# Substitutions in a minibinder against ribosomal protein bS20

The target was small ribosomal subunit protein bS20 from Mesomycoplasma hyopneumoniae.

Target sequence: MANIKSKIKSITKMQKARAKNNAIKSRVKTAIKKAKIAISTDASNKSDLIAKAHSEISKAKSKGVFHKNKANRKISRLNLFANTYTTPAQ

Starting binder: PSYAEARLILRLSADDRARIAAFLFEELARPGPTVDSVSEATERRFPEIFASERMRRAIRAIVADIMADQ

Computed backbone of the complex, before any changes:
């Protein structure tokens, strides 16, 4: 009885951690998507959305959801994307 | 991909760019989006803008870049 109850508690804890990590990954994915759309269409809020994406990536790295190499790559690729789509002076 | 072609979207009015951005966000939020499905939906939604093959290539390049794995 005690072993079964302890096992159920352990499974529930793992399920909560998995859901939390998935939610963090989803927030990062959405933030990057919003930033890329804003960059490619030159939206007035693109700087705010880029900053939000950097923040979400850094939080995911800090929480161990992403390895530092993956987090640094995501930041670098978003910055390259932003530089590629810089609006020309006219 | 030609970034010069993708930047043709920037020649559009601010209103047209904002409408495209809102549509892209909604389409990319749907389950199972592909470059083809999102690009074709965008072209159908704004047919005057995407009558030009150049503009169709521009939006496809943008959608591909947005969806590219980070």
């Amino acid at each position: 009885m005690a072993n079964i109850k302890s096992k159920i508690k352990s499974i529930t804890k793992m399920q909560k951690a998995r859901a939390k990590n998935n939610a963090i990954k989803s927030r990062v994915k959405t933030a990057i998507k919003k930033a890329k759309i804003a960059i490619s269409t030159d939206a007035s809020n693109k700087s705010d959305l880029i900053a939000k994406a950097h923040s979400e990536i850094s939080k995911a790295k800090s929480k161990g959801v992403f390895h530092k190499n993956k987090a640094n790559r995501k930041i670098s690729r978003l910055n390259l994307f932003a530089n590629t789509y810089t609006t020309p002076a006219q | 991909p030609s970034y010069a072609e993708a930047r043709l979207i920037l020649r559009l009015s601010a209103d047209d760019r904002a409408r495209i951005a809102a549509f892209l966000f909604e389409e990319l939020a749907r389950p199972g989006p592909t470059v083809d499905s999102v690009s074709e939906a965008t072209e159908r939604r704004f047919p005057e803008i995407f009558a030009s093959e150049r503009m169709r290539r521009a939006i496809r390049a943008i959608v591909a870049d947005i969806m590219a794995d980070q």

All structures and binding outcomes here were predicted by computation, and none was measured.

## 1. R7H

Predicted binding strength for R7H seemed about level with the starting design, which remained the baseline. Binder Arg7, in helix 1, had hydrogen-bonded to the backbone of target Thr84, whereas the shorter histidine only grazed Thr84 and Tyr85. Binder Tyr3 also lost its packing against target Tyr85, so neither contact appeared essential.

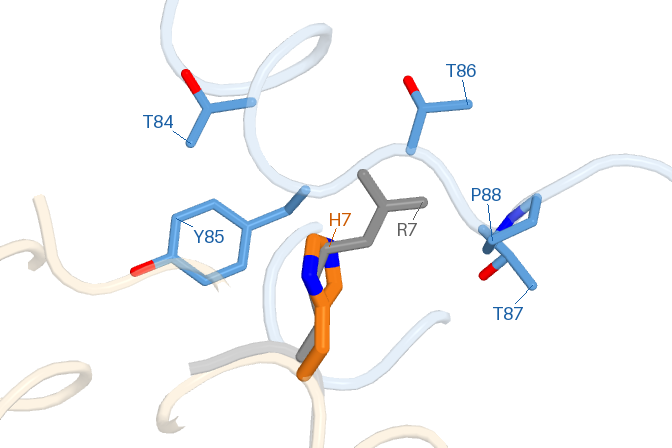
R7H near target Thr84 and Tyr85, with the old side chain gray, the new one orange and target residues blue. Each close-up shows one of several predicted models, with close polar atoms joined by dashes; a bond that most other predictions lack is treated as absent in the text.

## 2. F25V

In terms of predicted binding, F25V made the binder superior, and this mutant became the baseline. Binder Phe25, in helix 2, had rested against target Lys34 and Ile37, while valine touched only Ile37. Elsewhere, binder Ala68 gained a backbone hydrogen bond to target Lys36. The smaller side chain may have let the binder settle better against the target helix.

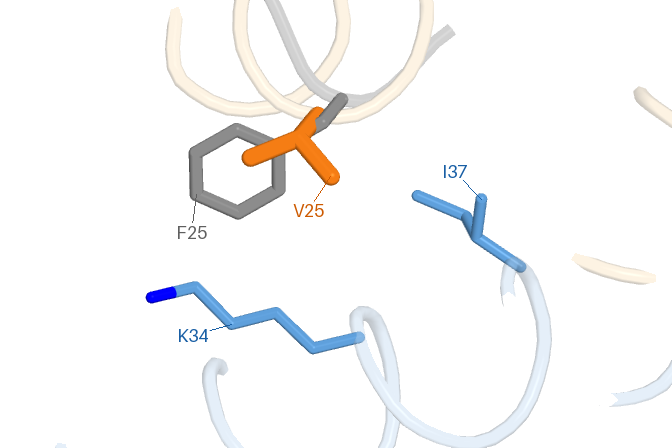
F25V beside target Lys34 and Ile37.

## 3. D65L

D65L was computed to be favorable for binding and was carried forward. Binder Asp65, in helix 5, had packed against target Phe81 and Tyr85 and hydrogen-bonded to Tyr85. Leucine gave up Tyr85 but kept Phe81 and the backbone hydrogen bond to target Lys36.

Helix 1 also engaged further: binder Tyr3 reached target Phe81, while binder Ala6 gained a backbone hydrogen bond to target Tyr85 and binder Arg7 packed against it. A hydrophobic side chain probably suited this aromatic patch better than a carboxylate, which is costly to strip of water.

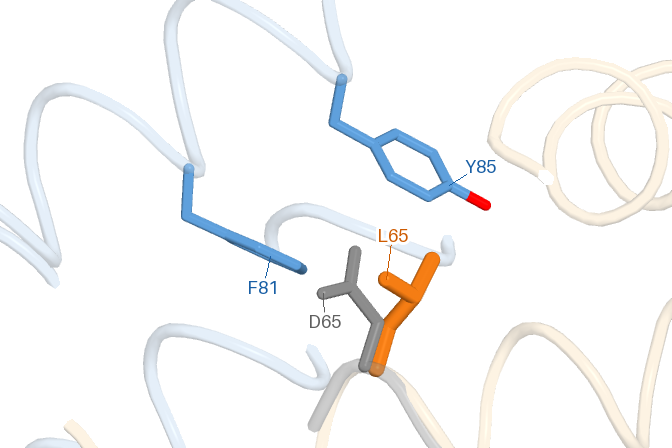
D65L beside target Phe81 and Tyr85.

## 4. D15S, I62M and D69P

Predicted affinity went up with D15S, I62M and D69P, and all three entered the baseline. Binder Ile62 had touched target Ser40, and the longer, flexible methionine reached Thr41 as well. Binder positions 15 and 69 had no lasting target contact before or after.

Binder Leu10 added packing against target Asp42 and Tyr85, and binder Ile66 against target Ser40, although binder Ala6 lost its hydrogen bond. Because the substitutions came together, none could be credited individually.

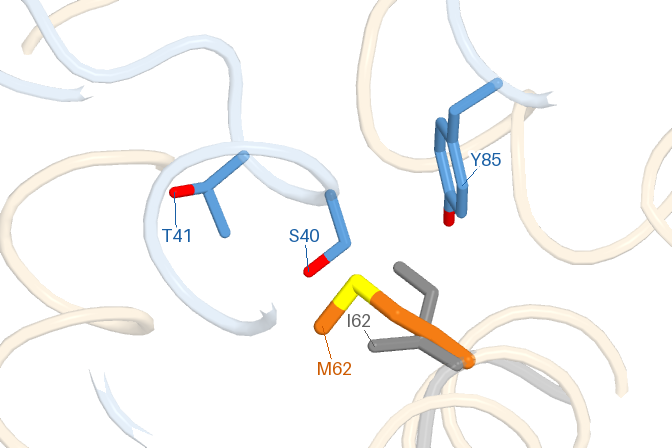
I62M with target Ser40, Thr41 and Tyr85.

## 5. R7Y, L28Y and I66E

Modelled binding moved sharply downward after R7Y, L28Y and I66E, so the baseline stood. No reliable complex was predicted, leaving only the old contacts to reason from. Binder Arg7 had bonded to the backbone of target Thr84 and Tyr85, binder Leu28 had covered target Lys33 and Ile37, and binder Ile66 had nestled against target Lys36, Ile37 and Ser40. Putting a charge in that last site was a plausible cause, though either tyrosine could have contributed.

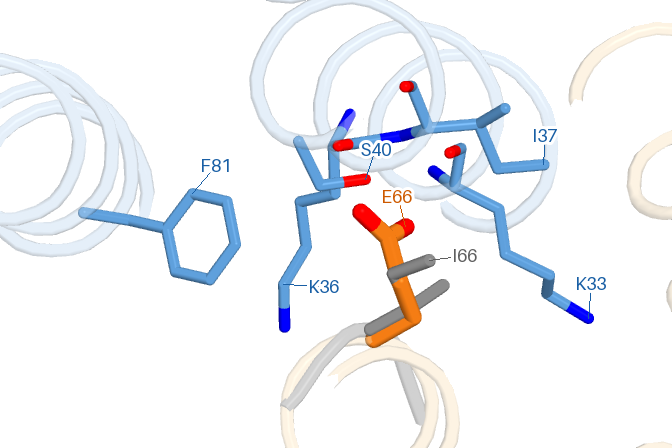
I66E laid onto the earlier design's pose, near target Lys36, Ile37 and Ser40.

## 6. A68W

Against the baseline, A68W was predicted to leave binding essentially unchanged, and it was not kept. This binder loop residue made a backbone hydrogen bond to target Lys36 as either alanine or tryptophan. The large indole ring found no steady packing partner.

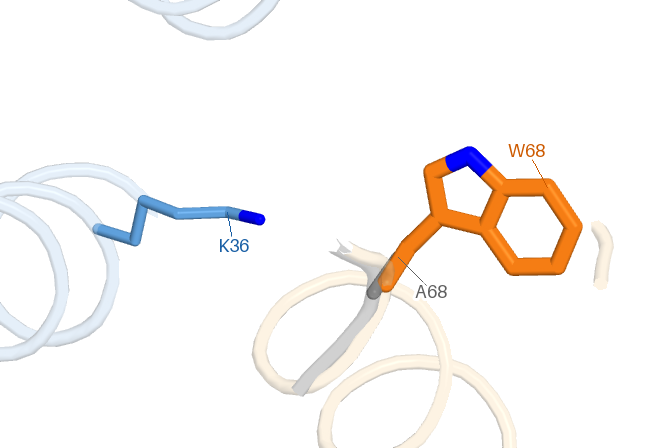
A68W next to target Lys36.

## 7. Y3Q

Computed binding strength for Y3Q seemed level with the baseline, which kept its tyrosine. Binder Tyr3 had lain against target Phe81, Thr84 and Tyr85. Glutamine lost Phe81 but retained the other two and hydrogen-bonded to Thr84. That bond perhaps offset the missing ring and some lost packing at binder Val25, Leu28 and Ile66.

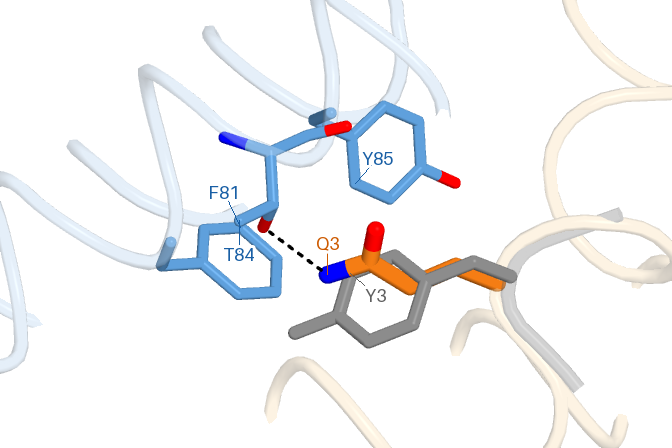
Y3Q with target Phe81, Thr84 and Tyr85.

## 8. L24Y

In modelled binding, L24Y made the binder inferior to the baseline, and it was dropped. Both leucine and tyrosine touched target Ile37, but the neighboring binder Val25 lost its own contact with that residue. Binder Ala6 regained its backbone bond to target Tyr85, evidently without compensating. The bulkier ring may have crowded helix 2.

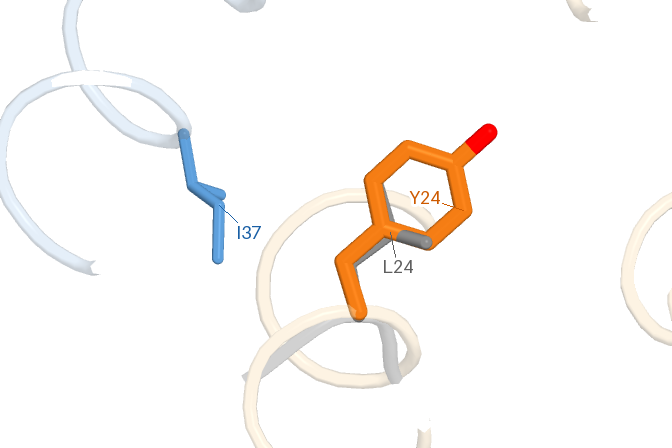
L24Y beside target Ile37.

## 9. Q70D

Q70D had no clear effect on predicted binding and was not adopted. The binder's terminal Gln70 had packed against target Ile32, Lys36 and Arg77, with a backbone hydrogen bond to Lys74. Aspartate kept Ile32, formed a salt bridge with Lys36 and moved the backbone bond to Arg77. The charge pairing apparently just balanced the lost packing.

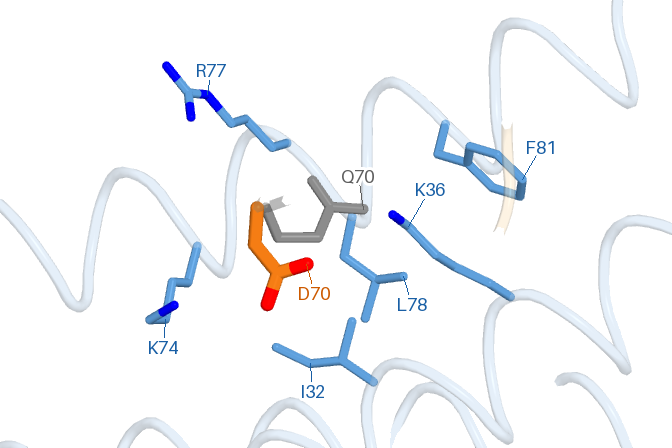
Q70D among target Ile32, Lys36, Lys74 and Arg77.

## 10. A21T, L28E and Q70E

Predicted affinity went down with A21T, L28E and Q70E, and the mutant was discarded. Binder Ala21 had touched target Thr41, whereas threonine hydrogen-bonded to it and reached target Ile37. Binder Glu28 formed a salt bridge with target Lys33 but gave up leucine's contact with Ile37. Binder Glu70 paired with target Lys74 but lacked glutamine's packing against Lys36 and Arg77.

Binder Leu10 also lost target Tyr85. The new polar interactions may not have repaid the lost nonpolar contact, though no single substitution could be blamed.

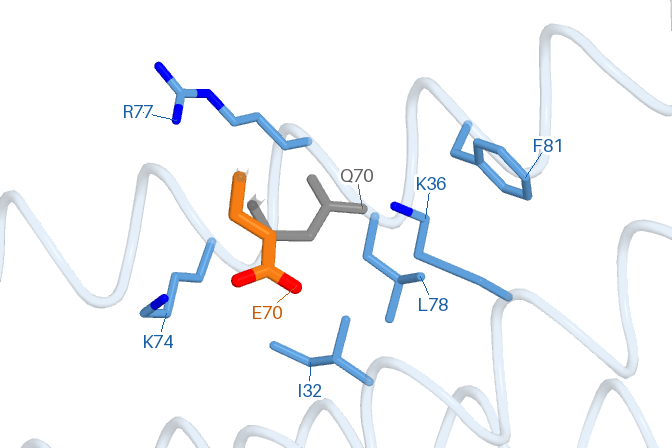
Q70E among target Ile32, Lys36, Lys74 and Arg77.

## 11. M62F

Per the model, binding after M62F moved downward, so methionine stayed. Phenylalanine still touched target Ser40 and Thr41, and binder Arg7 gained a hydrogen bond to the backbone of target Thr87. However, binder Leu24, Val25 and Leu28 all came away from target Ile37. The rigid ring probably acted as a wedge, holding helix 2 off the target.

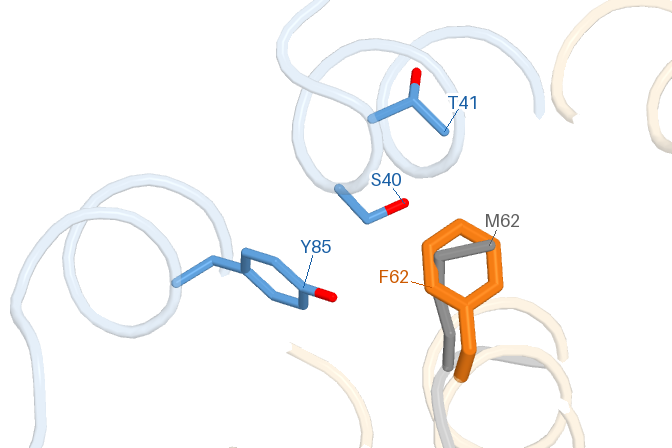
M62F with target Ser40, Thr41 and Tyr85.

## 12. E53P

E53P was predicted to leave the binder about as good as the baseline and was not retained. Binder position 53 had no persistent target contact with either residue. Proline often disrupts helices, but this spot in helix 5 seemed to tolerate it.

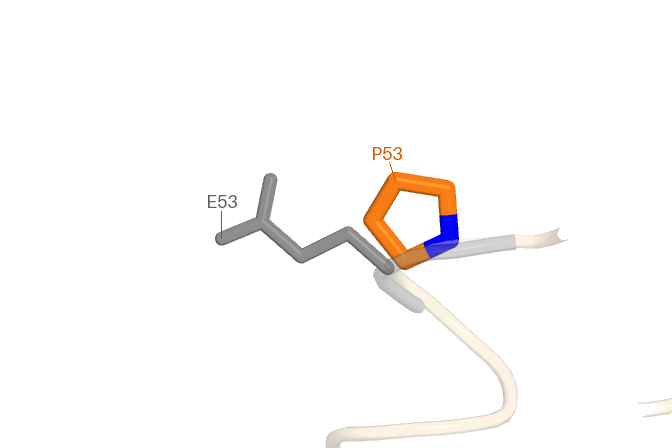
E53P, with no target residue close enough to draw.

## 13. Q70N

Expected binding strength for Q70N seemed level with the baseline, which kept glutamine. The shorter asparagine still touched target Ile32 and hydrogen-bonded to the backbone of Lys74, but no longer packed against Lys36 or Arg77. That packing apparently mattered little.

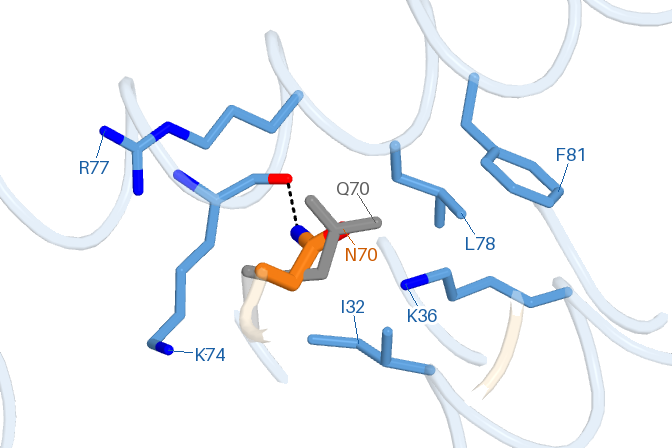
Q70N near target Ile32, Lys36, Lys74 and Arg77.

## 14. S15D, A22D and E43I

In computed binding, S15D, A22D and E43I left the binder on par with the baseline, and none was kept. These binder positions had no stable target contacts before or after. Binder Val25 lost target Ile37 and binder Leu28 lost target Lys33, without evident cost. Restoring Asp15 also hinted that serine had contributed little to mutant 4.

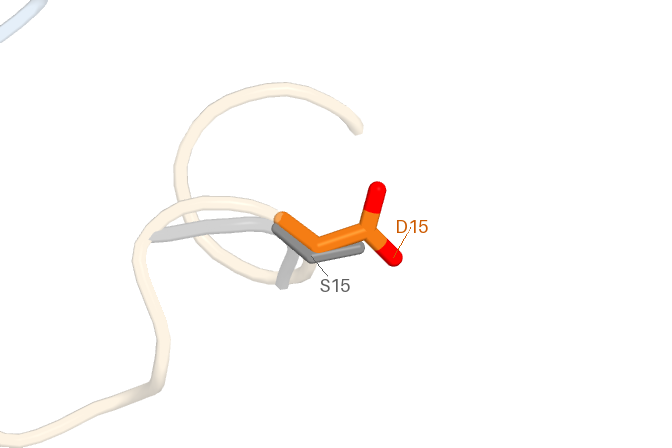
S15D, with no target residue near enough to show.

## 15. I66D

I66D was strongly unfavorable for predicted binding and was rejected. Binder Ile66 had packed against target Lys36, Ile37 and Ser40, with a backbone hydrogen bond to Lys36. With aspartate, the binder could not be placed reliably. A short, charged side chain presumably could not replace that nonpolar surface, even beside a lysine. This single substitution strengthened the suspicion against I66E in mutant 5.

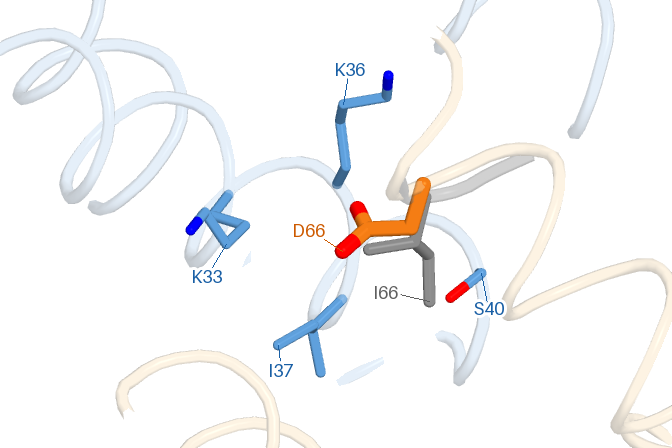
I66D laid onto the earlier design's pose, near target Lys36, Ile37 and Ser40.

## 16. M62T

Predicted affinity for M62T stayed about the same, and the baseline held. Binder Met62 had packed against target Ser40 and Thr41, while threonine only brushed Ser40 and Tyr85. Binder Leu10 lost target Tyr85 too. Taken with M62F, this suggested that avoiding rigid bulk at position 62 mattered more than filling the space.

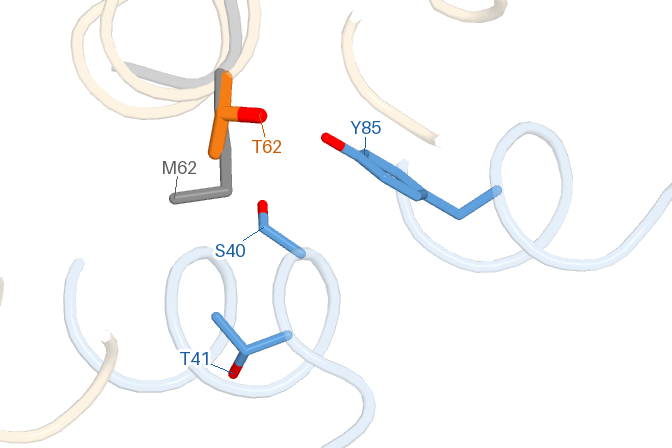
M62T with target Ser40, Thr41 and Tyr85.

## 17. R17F, A21T and Q70T

Modelled binding after R17F, A21T and Q70T fell far below the baseline, and none was carried forward. No dependable bound arrangement emerged. Binder Arg17 and Ala21 had both touched target Thr41, and Arg17 had hydrogen-bonded to its backbone, which a phenylalanine side chain cannot do. Since binder position 70 had tolerated aspartate and asparagine, the helix 2 substitutions were likelier causes, but neither was tested alone.

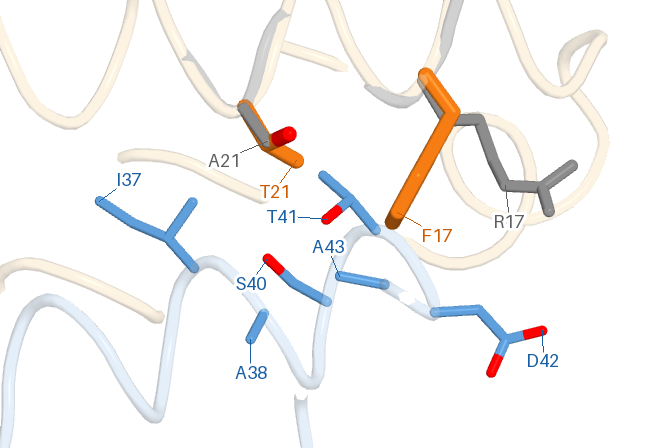
R17F and A21T laid onto the earlier design's pose, near target Ile37, Thr41 and Asp42.

## The best design and what the target favored

Mutant 4, carrying D15S, F25V, I62M, D65L and D69P, was best overall, with predicted binding far better than the start.

Final binder: PSYAEARLILRLSASDRARIAAFLVEELARPGPTVDSVSEATERRFPEIFASERMRRAIRAMVALIMAPQ

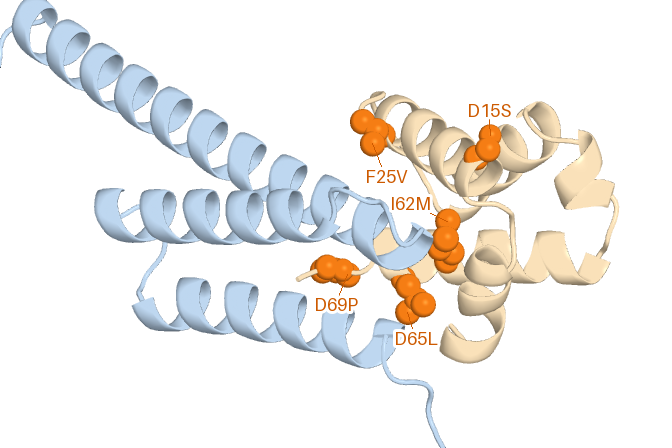
The final complex, with the target pale blue, the binder pale orange and side chains that differ from the start as orange spheres.

The predictions favored aliphatic side chains around target Ile37, supplied by binder Leu24, Val25, Leu28 and Ile66. Position 66 was the clearest case for staying hydrophobic, and leucine was preferred to aspartate at binder position 65, facing target Phe81. Around target Thr41, the favored design used binder Leu10, a small Ala21, a hydrogen-bonding Arg17 and Met62, where threonine also served. Binder Tyr3 and Arg7 covered target Thr84 and Tyr85 but each tolerated a polar replacement, as did binder Gln70.

The predictions argued against aromatic bulk at binder positions 24, 25 and 62, and against acidic residues at 65 and especially 66. Although this target is rich in lysine, mutants that added salt bridges brought no predicted gain, and well-fitted nonpolar packing was the better choice.